# Fitting an antibody to the surface of a monooxygenase

The surface this antibody covers includes a helical stretch, the loop that follows it and an adjoining strand, with other loops at the rim. It offers hydrophobic side chains, acidic groups and exposed backbone. The target is an antibiotic biosynthesis monooxygenase from Thermodesulfobacteriota, and the binder is an Fv, a pair of heavy and light variable domains. All structures and effects on binding described here are computed predictions, not laboratory measurements.

Target sequence: MGKIAVVATMIAKPGKEDALKQELLGLIEPSRADEGCLKYHLHQDQADPTVFVFYENWESKELLDAHLAQPHLKAFGEKAGELLAEPFGVRILDILA

Starting binder: VH: EVHLVESGGALVKPGGSLKLSCAASGFTISNYFMSWVRQTPDKRLEWVATIQAGLDETYYPDSVKGQFTISRDNAKNTLYLQMSSLKSEDTAMYYCSIYEFGLGLYWGQGTSVTVSS VL: DVLMTQTPLSLPVSLGDQASISCKSSQSLVISNGNNRLEWYLQKPGQSPKLLVYKASNRASGVPDRFSGSGSGTDFTLKISRVEAEDLGTYYCFQLSYDSLAFGGGTKLEIK

Backbone model:
């Protein structure tokens, strides 16, 4: 019911690192405009260029779910199978401090 | 504690349809990559459907594409497998599973489907 | 789809023997920094499969050190240095990709 944090880990297929990066960067502005988005940051692992991490804060789980149903997330989902080596690693977290 | 309970398995005739359910407790199913896996009488394990964490994106092997549909009801915390045009080779124990990085696949107890005249 | 081929299908042993199981994939399972998306599971009778090894060579929590996984790319091996009665059952290799899962055909480890 309250504010939540999200950590989502995405691993590109070998050779798809730049293509995945471009698609994920394209999610930033639309996602930050979605209702309830408090923080939406994309990171790339310094040692492993295939590893990308979103760190997000949302007003509620319900607003996160609405975000995941948005056209920009659905469009990414349609491309994800060509870009990702494995399913998302997703953690939804209570904010303790 | 994570707990998965499959149900809806039955004896059906070839060409029939069946809907399996997987009731989950101890976790929220929309947070996980989930799948249906079957174990045939010869003990082979075969994946038959997946649904991505948080998204409605689904995938199927060619062997059951167009025949099976995975879905979930987040309000009931329940995963489903709709099966149609059933054939004798679809006879198996059907499991729902979650995948958790670092821990692997976690499975329910299964529900038995038999397709026979 | 990725095809996973396990050998042998049946592996009779005496307790205390070393056992070795092979898994070959139709596609490379390398993902990043030399990591391979290959797992090993043990299914005991009446139970669901349980994880033994992930990323080809990392033992899951609580798994004895007599289990070891190795290999890279398309060729992988699970070894048991000294088979105990609790190790009997069927072993499966497994890969997870974004849009599919695949299991090997299984290897039944049983007493001679």
């Amino acid at each position: 019911m309250g504010k939540i944090a999200v950590v989502a880990t995405m691993i590109a297929k070998p050779g798809k690192e730049d293509a995945l990066k471009q698609e994920l960067l394209g999610l930033i502005e639309p996602s930050r405009a979605d209702e309830g988005c408090l923080k939406y940051h994309l990171h790339q692992d310094q040692a492993d260029p295939t590893v990308f991490v979103f760190y997000e804060n949302w007003e509620s789980k319900e607003l996160l779910d609405a975000h995941l149903a948005q056209p920009h997330l659905k469009a990414f989902g349609e491309k994800a199978g060509e870009l990702l080596a494995e399913p998302f690693g997703v953690r939804i977290l209570d904010i303790l401090a | 504690e994570v707990h998965l309970v499959e149900s809806g398995g039955a004896l059906v005739k070839p060409g029939g349809s069946l809907k399996l359910s997987c009731a989950a407790s101890g976790f929220t199913i929309s947070n996980y990559f989930m799948s249906w896996v079957r174990q045939t009488p010869d003990k082979r394990l075969e994946w038959v459907a997946t649904i991505q964490a948080g998204l409605d994106e689904t995938y199927y092997p060619d062997s059951v594409k167009g025949q099976f549909t995975i879905s979930r009801d987040n309000a009931k915390n329940t995963l489903y497998l709709q099966m149609s045009s059933l054939k004798s080779e679809d006879t198996a124990m059907y499991y729902c599973s979650i995948y958790e990085f670092g821990l692997g696949l976690y499975w329910g107890q299964g529900t038995s489907v038999t397709v026979s005249s | 789809d990725v095809l996973m081929t396990q050998t042998p299908l049946s592996l009779p042993v005496s307790l205390g023997d070393q056992a070795s199981i092979s898994c070959k994939s139709s596609q490379s399972l390398v993902i990043s920094n030399g990591n391979n998306r290959l797992e090993w599971y043990l299914q005991k009778p009446g139970q669901s499969p349980k994880l033994l090894v992930y990323k080809a060579s990392n033992r899951a929590s609580g798994v004895p050190d007599r289990f070891s996984g190795s290999g890279s790319g398309t060729d992988f091996t699970l070894k048991i240095s000294r088979v105990e009665a609790e190790d009997l059952g069927t072993y499966y290799c497994f890969q997870l990709s974004y849009d599919s899962l695949a299991f090997g055909g299984g290897t039944k480890l049983e007493i001679k």

Numbering runs sequentially along each chain and follows no antibody scheme. Binder residues are marked heavy or light, and all others belong to the target. Each design is made from, and compared with, the best so far, called the incumbent.

## The loop rim and the hydrophobic patch

Design 1. Could changing light isoleucine 31 to asparagine give the binder a tighter hold?

Result: No, the predicted hold stays similar, and the starting binder remains the incumbent. In CDR-L1, the isoleucine only grazes target Pro14, Thr50, Ala85 and Glu86. Asparagine makes no steady contact, while light Arg37 comes to rest against Glu86. Those glancing contacts probably contribute little.

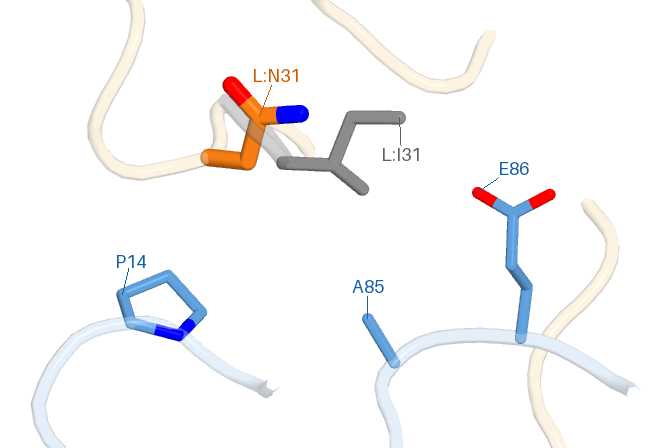
Light isoleucine 31 (gray) to asparagine (orange), with target Pro14, Ala85 and Glu86 in blue. Each close-up shows one of several predicted models, with close polar atoms joined by dashes; the text goes by what most predictions agree on, which may be fewer bonds.

Design 2. Is heavy glycine 54 to leucine harmful or helpful to the complex?

Result: Helpful, by prediction, and this becomes the incumbent. The glycine, in CDR-H2, scarcely reaches target Leu68, whereas leucine lies against both Leu68 and Val90. The gain likely comes from covering hydrophobic surface between helix and strand.

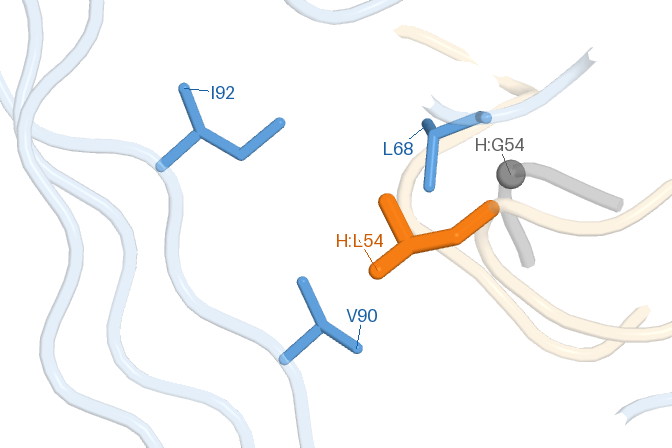
Heavy glycine 54 to leucine, with target Leu68, Val90 and Ile92.

## The helix and the loop that follows

Design 3. Do heavy leucine 54 to valine, heavy tyrosine 59 to arginine and light tyrosine 98 to leucine make the binder less effective?

Result: Yes, it is predicted to bind less well, so none is kept. Valine preserves the contacts with Leu68 and Val90, but arginine finds no steady partner. In CDR-L3, light Leu98 gives up the tyrosine's contacts with Glu86 and Phe88 and its backbone hydrogen bond to Ala85. Heavy Glu57 also ends up near the like-charged Glu78. Either lost packing or repulsion could contribute.

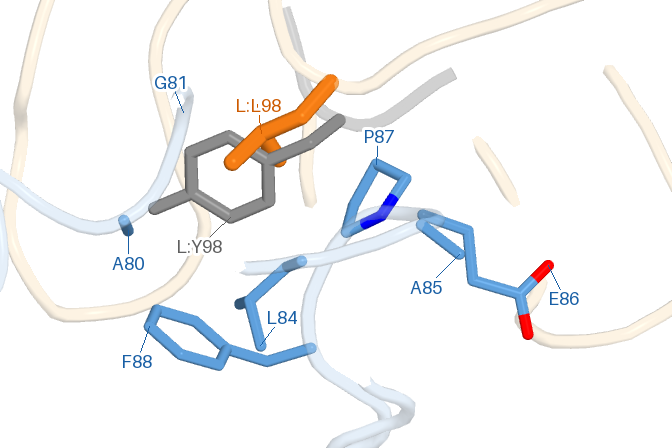
Light tyrosine 98 to leucine, with target Ala80, Gly81 and Leu84 through Phe88.

Design 4. Does a variant with heavy alanine 53 to glutamine, heavy glutamate 57 to glutamine and light valine 30 to tyrosine outperform the incumbent?

Result: It does in predicted binding, and all three carry forward. Where alanine hardly touched, heavy Gln53 rests on Phe88 and hydrogen-bonds to its backbone. Heavy Gln57 meets Gly77 and Glu78 without bringing a negative charge. Light Tyr30, like the valine, only brushes Pro14. The heavy substitutions offer the more plausible explanation, though neither is isolated.

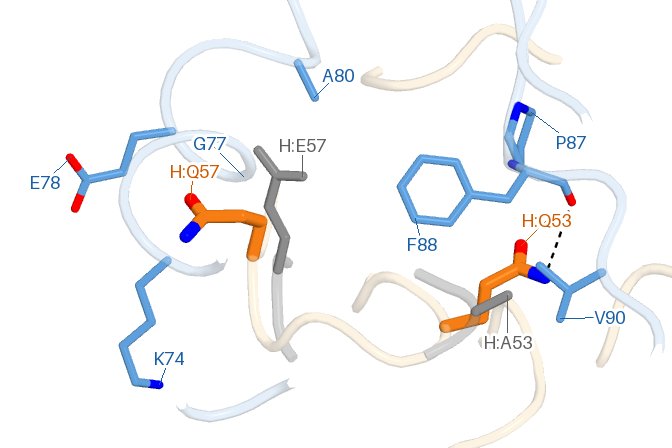
Heavy glutamate 57 and alanine 53, each to glutamine, with target Gly77, Glu78 and Phe88.

Design 5. With heavy phenylalanine 101 to histidine, light asparagine 33 to arginine and light tyrosine 98 to glutamate, does binding match, exceed or fall short of the incumbent's?

Result: Modelled binding exceeds it, giving a new incumbent. In CDR-H3, heavy His101 keeps the contact with Glu86 and adds packing and a hydrogen bond to the backbone at Pro87. Light Arg33 lies against Asp48, replacing a hydrogen bond, and light Glu98 retains only Ala80, Gly81 and Leu84. Elsewhere, heavy Gln52 bonds to the Gly77 backbone and heavy Leu55 reaches Leu68. This comparison cannot divide the credit.

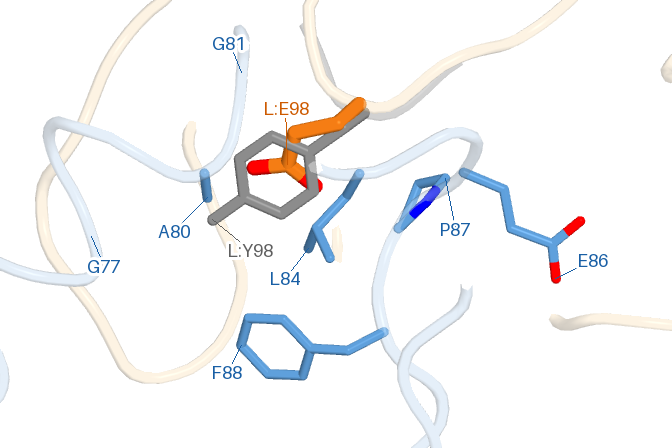
Light tyrosine 98 to glutamate, with target Ala80, Gly81, Leu84 and Glu86.

Design 6. Would heavy phenylalanine 33 to threonine, heavy leucine 55 to tyrosine and light isoleucine 31 to tyrosine be worth keeping?

Result: No, predicted binding declines sharply. Threonine in CDR-H1 barely reaches Pro87, and heavy Tyr55 trades Leu68 and Leu73 for Gly77. Heavy Gln52 loses its bond to Gly77, and heavy Asp56 its salt bridge with Lys74. New packing by light Tyr31 against Ile11 and Ala85 apparently cannot compensate.

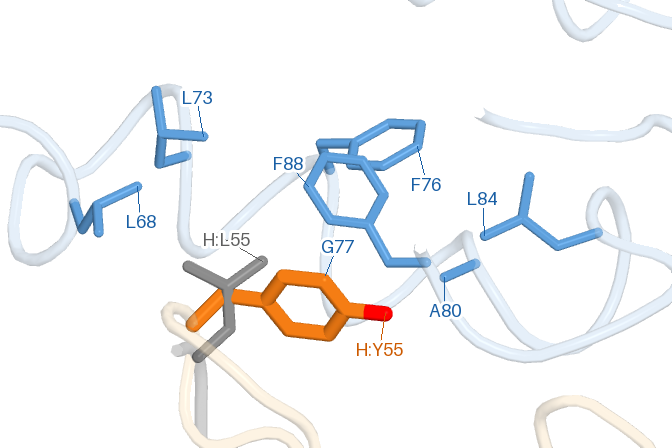
Heavy leucine 55 to tyrosine, with target Leu68, Leu73, Gly77 and Phe88.

Design 7. Could heavy histidine 101 to methionine, light glutamate 98 to methionine and light aspartate 99 to leucine tighten the hold?

Result: No, the computed hold is far looser, and the incumbent stays. Heavy Met101 makes no steady contact, forfeiting the bond to the Pro87 backbone. Light Met98 shifts from Ala80 and Gly81 toward Glu86 and Pro87, while light Leu99 still meets Gly81. Greasier side chains seem a poor exchange for this polar set.

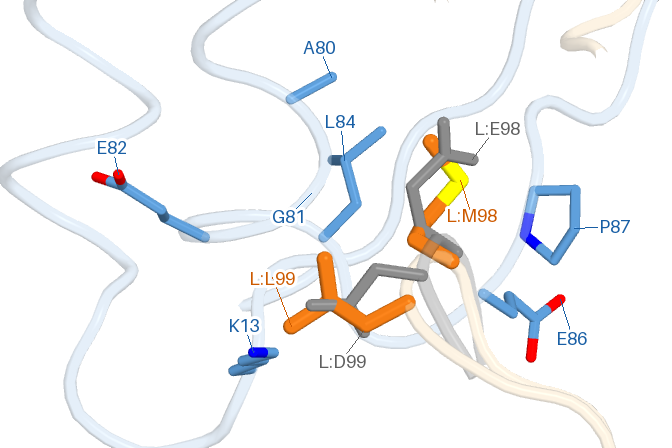
Light glutamate 98 to methionine and aspartate 99 to leucine, with target Lys13, Gly81, Leu84 and Pro87.

Design 8. Are heavy glutamine 53 to isoleucine, heavy tyrosine 59 to asparagine and light isoleucine 31 to tyrosine harmful or helpful together?

Result: Very harmful in the prediction, so they are dropped. Isoleucine's side chain cannot hydrogen-bond to the Phe88 backbone, and the shorter asparagine leaves Gly81. The links from heavy Gln52 and heavy Asp56 also vanish. These CDR-H2 losses probably outweigh light Tyr31 settling on Pro14 and a new salt bridge from light Arg37 to Glu86.

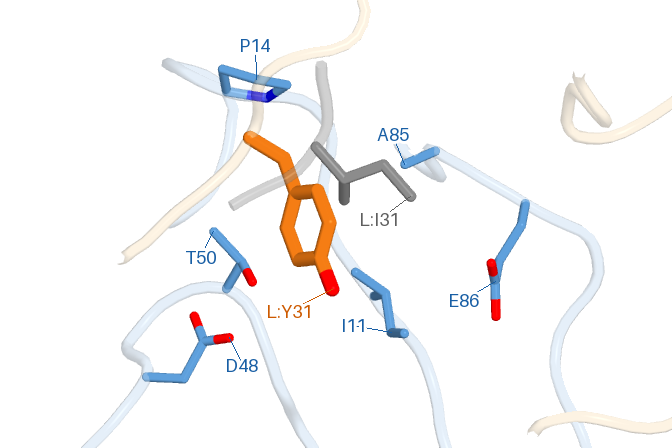
Light isoleucine 31 to tyrosine, with target Ile11, Pro14, Ala85 and Glu86.

## Around target Pro87

Design 9. Does returning heavy histidine 101 to phenylalanine make the binder less effective?

Result: Yes, weaker binding is expected, and histidine stays. Phenylalanine touches Glu86 but loses both the packing and the hydrogen bond at Pro87, although some contacts form elsewhere. This isolates one substitution from design 5 and suggests that the site favors a ring able to donate a hydrogen bond.

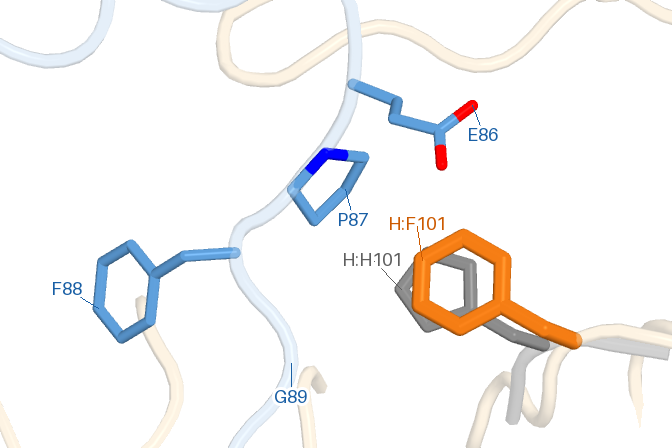
Heavy histidine 101 to phenylalanine, with target Glu86 through Gly89.

Design 10. Is it fair to say that heavy phenylalanine 33 to valine outperforms the incumbent?

Result: No, it underperforms in modelled binding and is set aside. Valine still meets Pro87, so the local contact does not explain the decline. However, heavy Gln52 lets go of Gly77, and heavy Asp56 of Lys74. The larger ring may help position the neighboring CDR-H2.

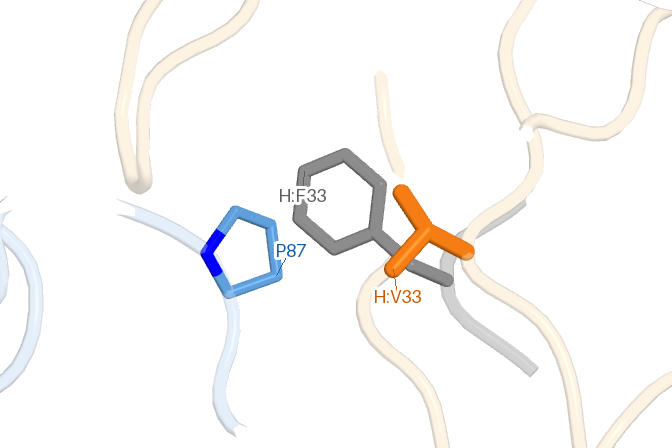
Heavy phenylalanine 33 to valine, with target Pro87.

## The charged borders

Design 11. With heavy aspartate 56 to asparagine, heavy glutamine 57 to arginine and light serine 32 to arginine, does binding match, exceed or fall short of the incumbent's?

Result: Predicted binding falls far short, and nothing carries forward. Neutral asparagine loses the salt bridge with Lys74. Heavy Arg57 keeps Gly77 but leaves Glu78, and light Arg32 only skims Asp48, to which serine was hydrogen-bonded. Neither arginine pairs with the nearby acid, a reminder that opposite charges also need suitable geometry.

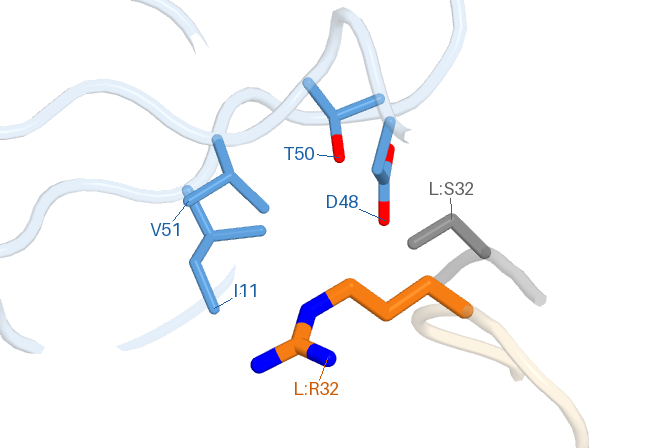
Light serine 32 to arginine, with target Asp48 and Thr50.

Design 12. Would reverting heavy glutamine 53 to alanine, heavy glutamine 57 to glutamate and light arginine 33 to asparagine be worthwhile?

Result: No, computed binding declines. Alanine gives up the bond to the Phe88 backbone, glutamate puts negative charge beside Glu78, and asparagine now hardly reaches Asp48. Heavy His101 also loses its packing against Pro87. Any of these could contribute.

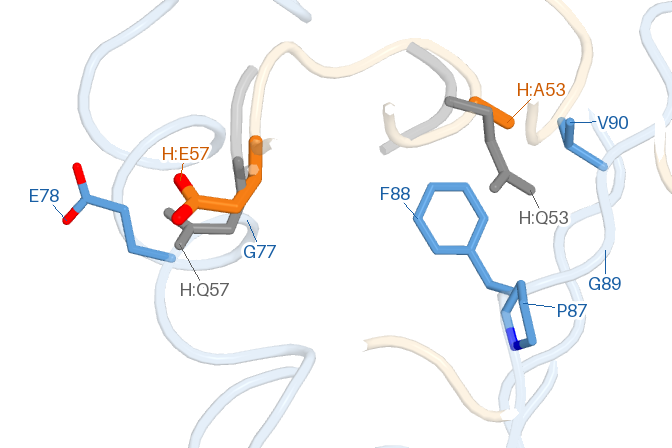
Heavy glutamine 57 to glutamate and glutamine 53 to alanine, with target Gly77, Glu78 and Phe88.

## The strand and the helical face

Design 13. Could heavy asparagine 31 to leucine, light isoleucine 31 to threonine and light glutamate 98 to tyrosine give a tighter hold?

Result: No, the predicted hold is looser, so the incumbent stands. Leucine settles on Ile92, and tyrosine regains Glu86, Phe88 and the backbone bond to Ala85, while threonine has no steady partner. Meanwhile heavy Gln52 leaves Gly77 and heavy Leu55 leaves Leu68. Contacts gained in one region may cost more valuable ones in another.

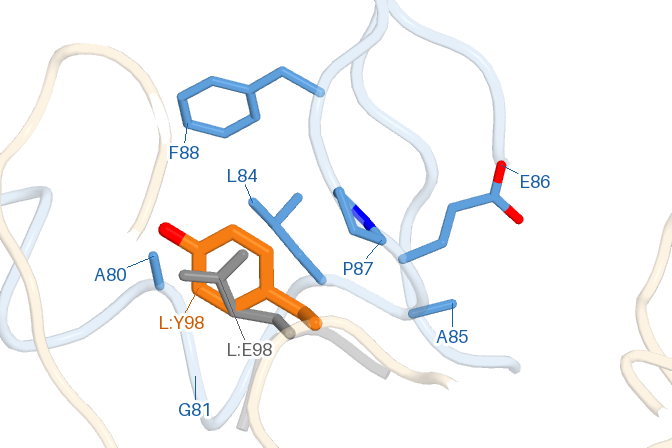
Light glutamate 98 to tyrosine, with target Ala80, Gly81 and Leu84 through Phe88.

Design 14. Do heavy leucine 55 to phenylalanine, heavy tyrosine 59 to threonine and light aspartate 99 to threonine harm or help the complex?

Result: They are predicted to harm it greatly and are discarded. Phenylalanine keeps all of leucine's partners and adds Gly77, but both threonines fall away from Gly81. The Lys74 salt bridge disappears, as does packing by heavy Gln52 on Gly77 and heavy His101 on Pro87. The bulkier ring or the lost support at Gly81 may unsettle the fit.

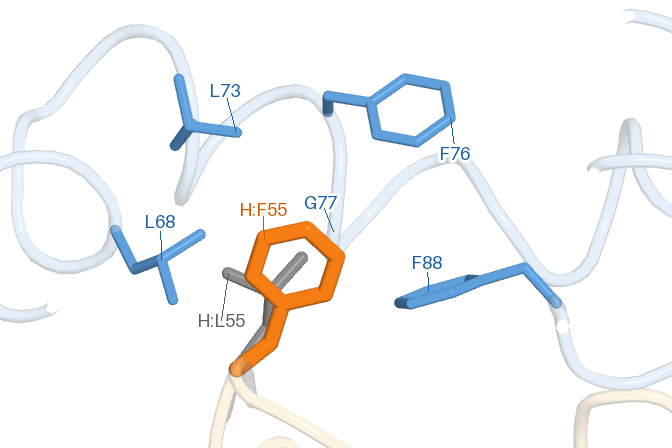
Heavy leucine 55 to phenylalanine, with target Leu68, Leu73, Gly77 and Phe88.

Design 15. Does heavy glutamine 57 to histidine make the binder less effective?

Result: No, it is predicted to bind more effectively and becomes the incumbent. Both side chains lie against Gly77 and Glu78, so the contacts leave the gain unexplained. A flat ring may sit better on the helix where glycine leaves room.

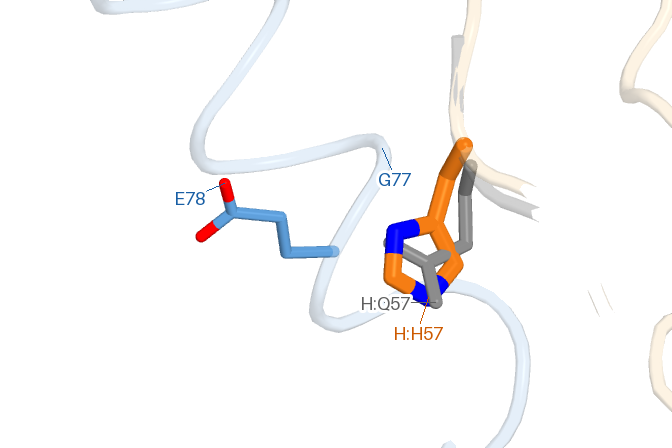
Heavy glutamine 57 to histidine, with target Gly77 and Glu78.

Design 16. Does a variant with heavy phenylalanine 33 to tryptophan, heavy histidine 57 to isoleucine and light serine 97 to leucine outperform the incumbent?

Result: No, its modelled binding is weaker, and it is not kept. Tryptophan still meets Pro87, isoleucine still meets Gly77 and Glu78, and light position 97 remains marginal. Despite new contacts elsewhere, the Lys74 salt bridge and the packing of heavy His101 against Glu86 are lost, which may account for the decline.

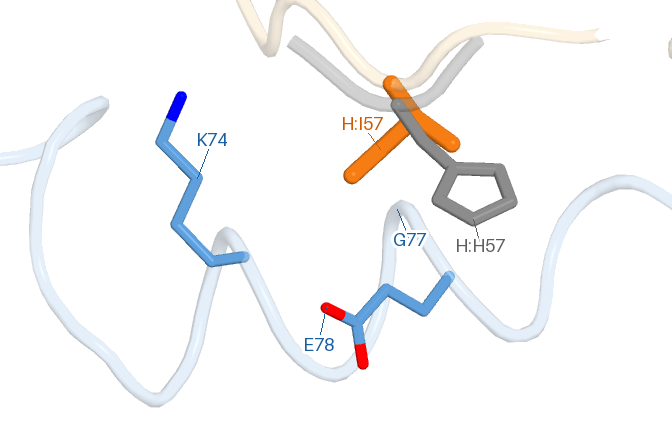
Heavy histidine 57 to isoleucine, with target Lys74, Gly77 and Glu78.

## The whole interface

Design 15 is the best overall, with far better predicted binding than the start. It carries heavy Gln53, Leu54, His57 and His101, together with light Tyr30, Arg33 and Glu98.

Final binder: VH: EVHLVESGGALVKPGGSLKLSCAASGFTISNYFMSWVRQTPDKRLEWVATIQQLLDHTYYPDSVKGQFTISRDNAKNTLYLQMSSLKSEDTAMYYCSIYEHGLGLYWGQGTSVTVSS VL: DVLMTQTPLSLPVSLGDQASISCKSSQSLYISRGNNRLEWYLQKPGQSPKLLVYKASNRASGVPDRFSGSGSGTDFTLKISRVEAEDLGTYYCFQLSEDSLAFGGGTKLEIK

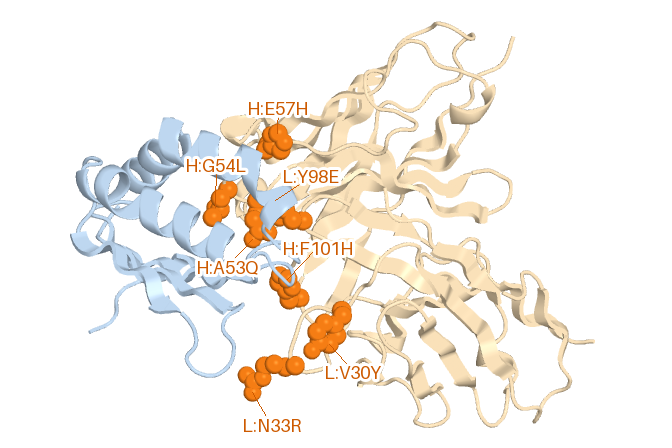
The final complex, with the target pale blue, the binder pale orange and side chains that differ from the start as orange spheres.

The predictions favor a CDR-H2 that combines hydrophobic packing with polar anchors. Leucines at heavy 54 and 55 cover target Leu68, Leu73, Phe88 and Val90. Around them, heavy Gln52, Gln53 and Tyr59 bond to the target backbone at Gly77, Phe88 and Gly81, respectively, and heavy Asp56 pairs with Lys74. Single substitutions give the clearest preferences, all in the heavy chain: leucine over glycine at 54, histidine over glutamine at 57 and, beside target Pro87, phenylalanine over valine at 33 and histidine over phenylalanine at 101.

Support for individual light residues is less direct. In the favored arrangement, light Ser32 and Arg33 meet target Asp48, light Leu96 rests on Pro87, light Glu98 covers the helix end, and light Asp99 pairs with Lys13.

The predictions disfavor combinations that remove backbone-bonding side chains, replace heavy Tyr59 or return an acid to heavy 57. Every design that loses the Lys74 salt bridge or the contact between heavy Gln52 and target Gly77 fares worse, so added bulk or charge is best avoided when it comes at their expense.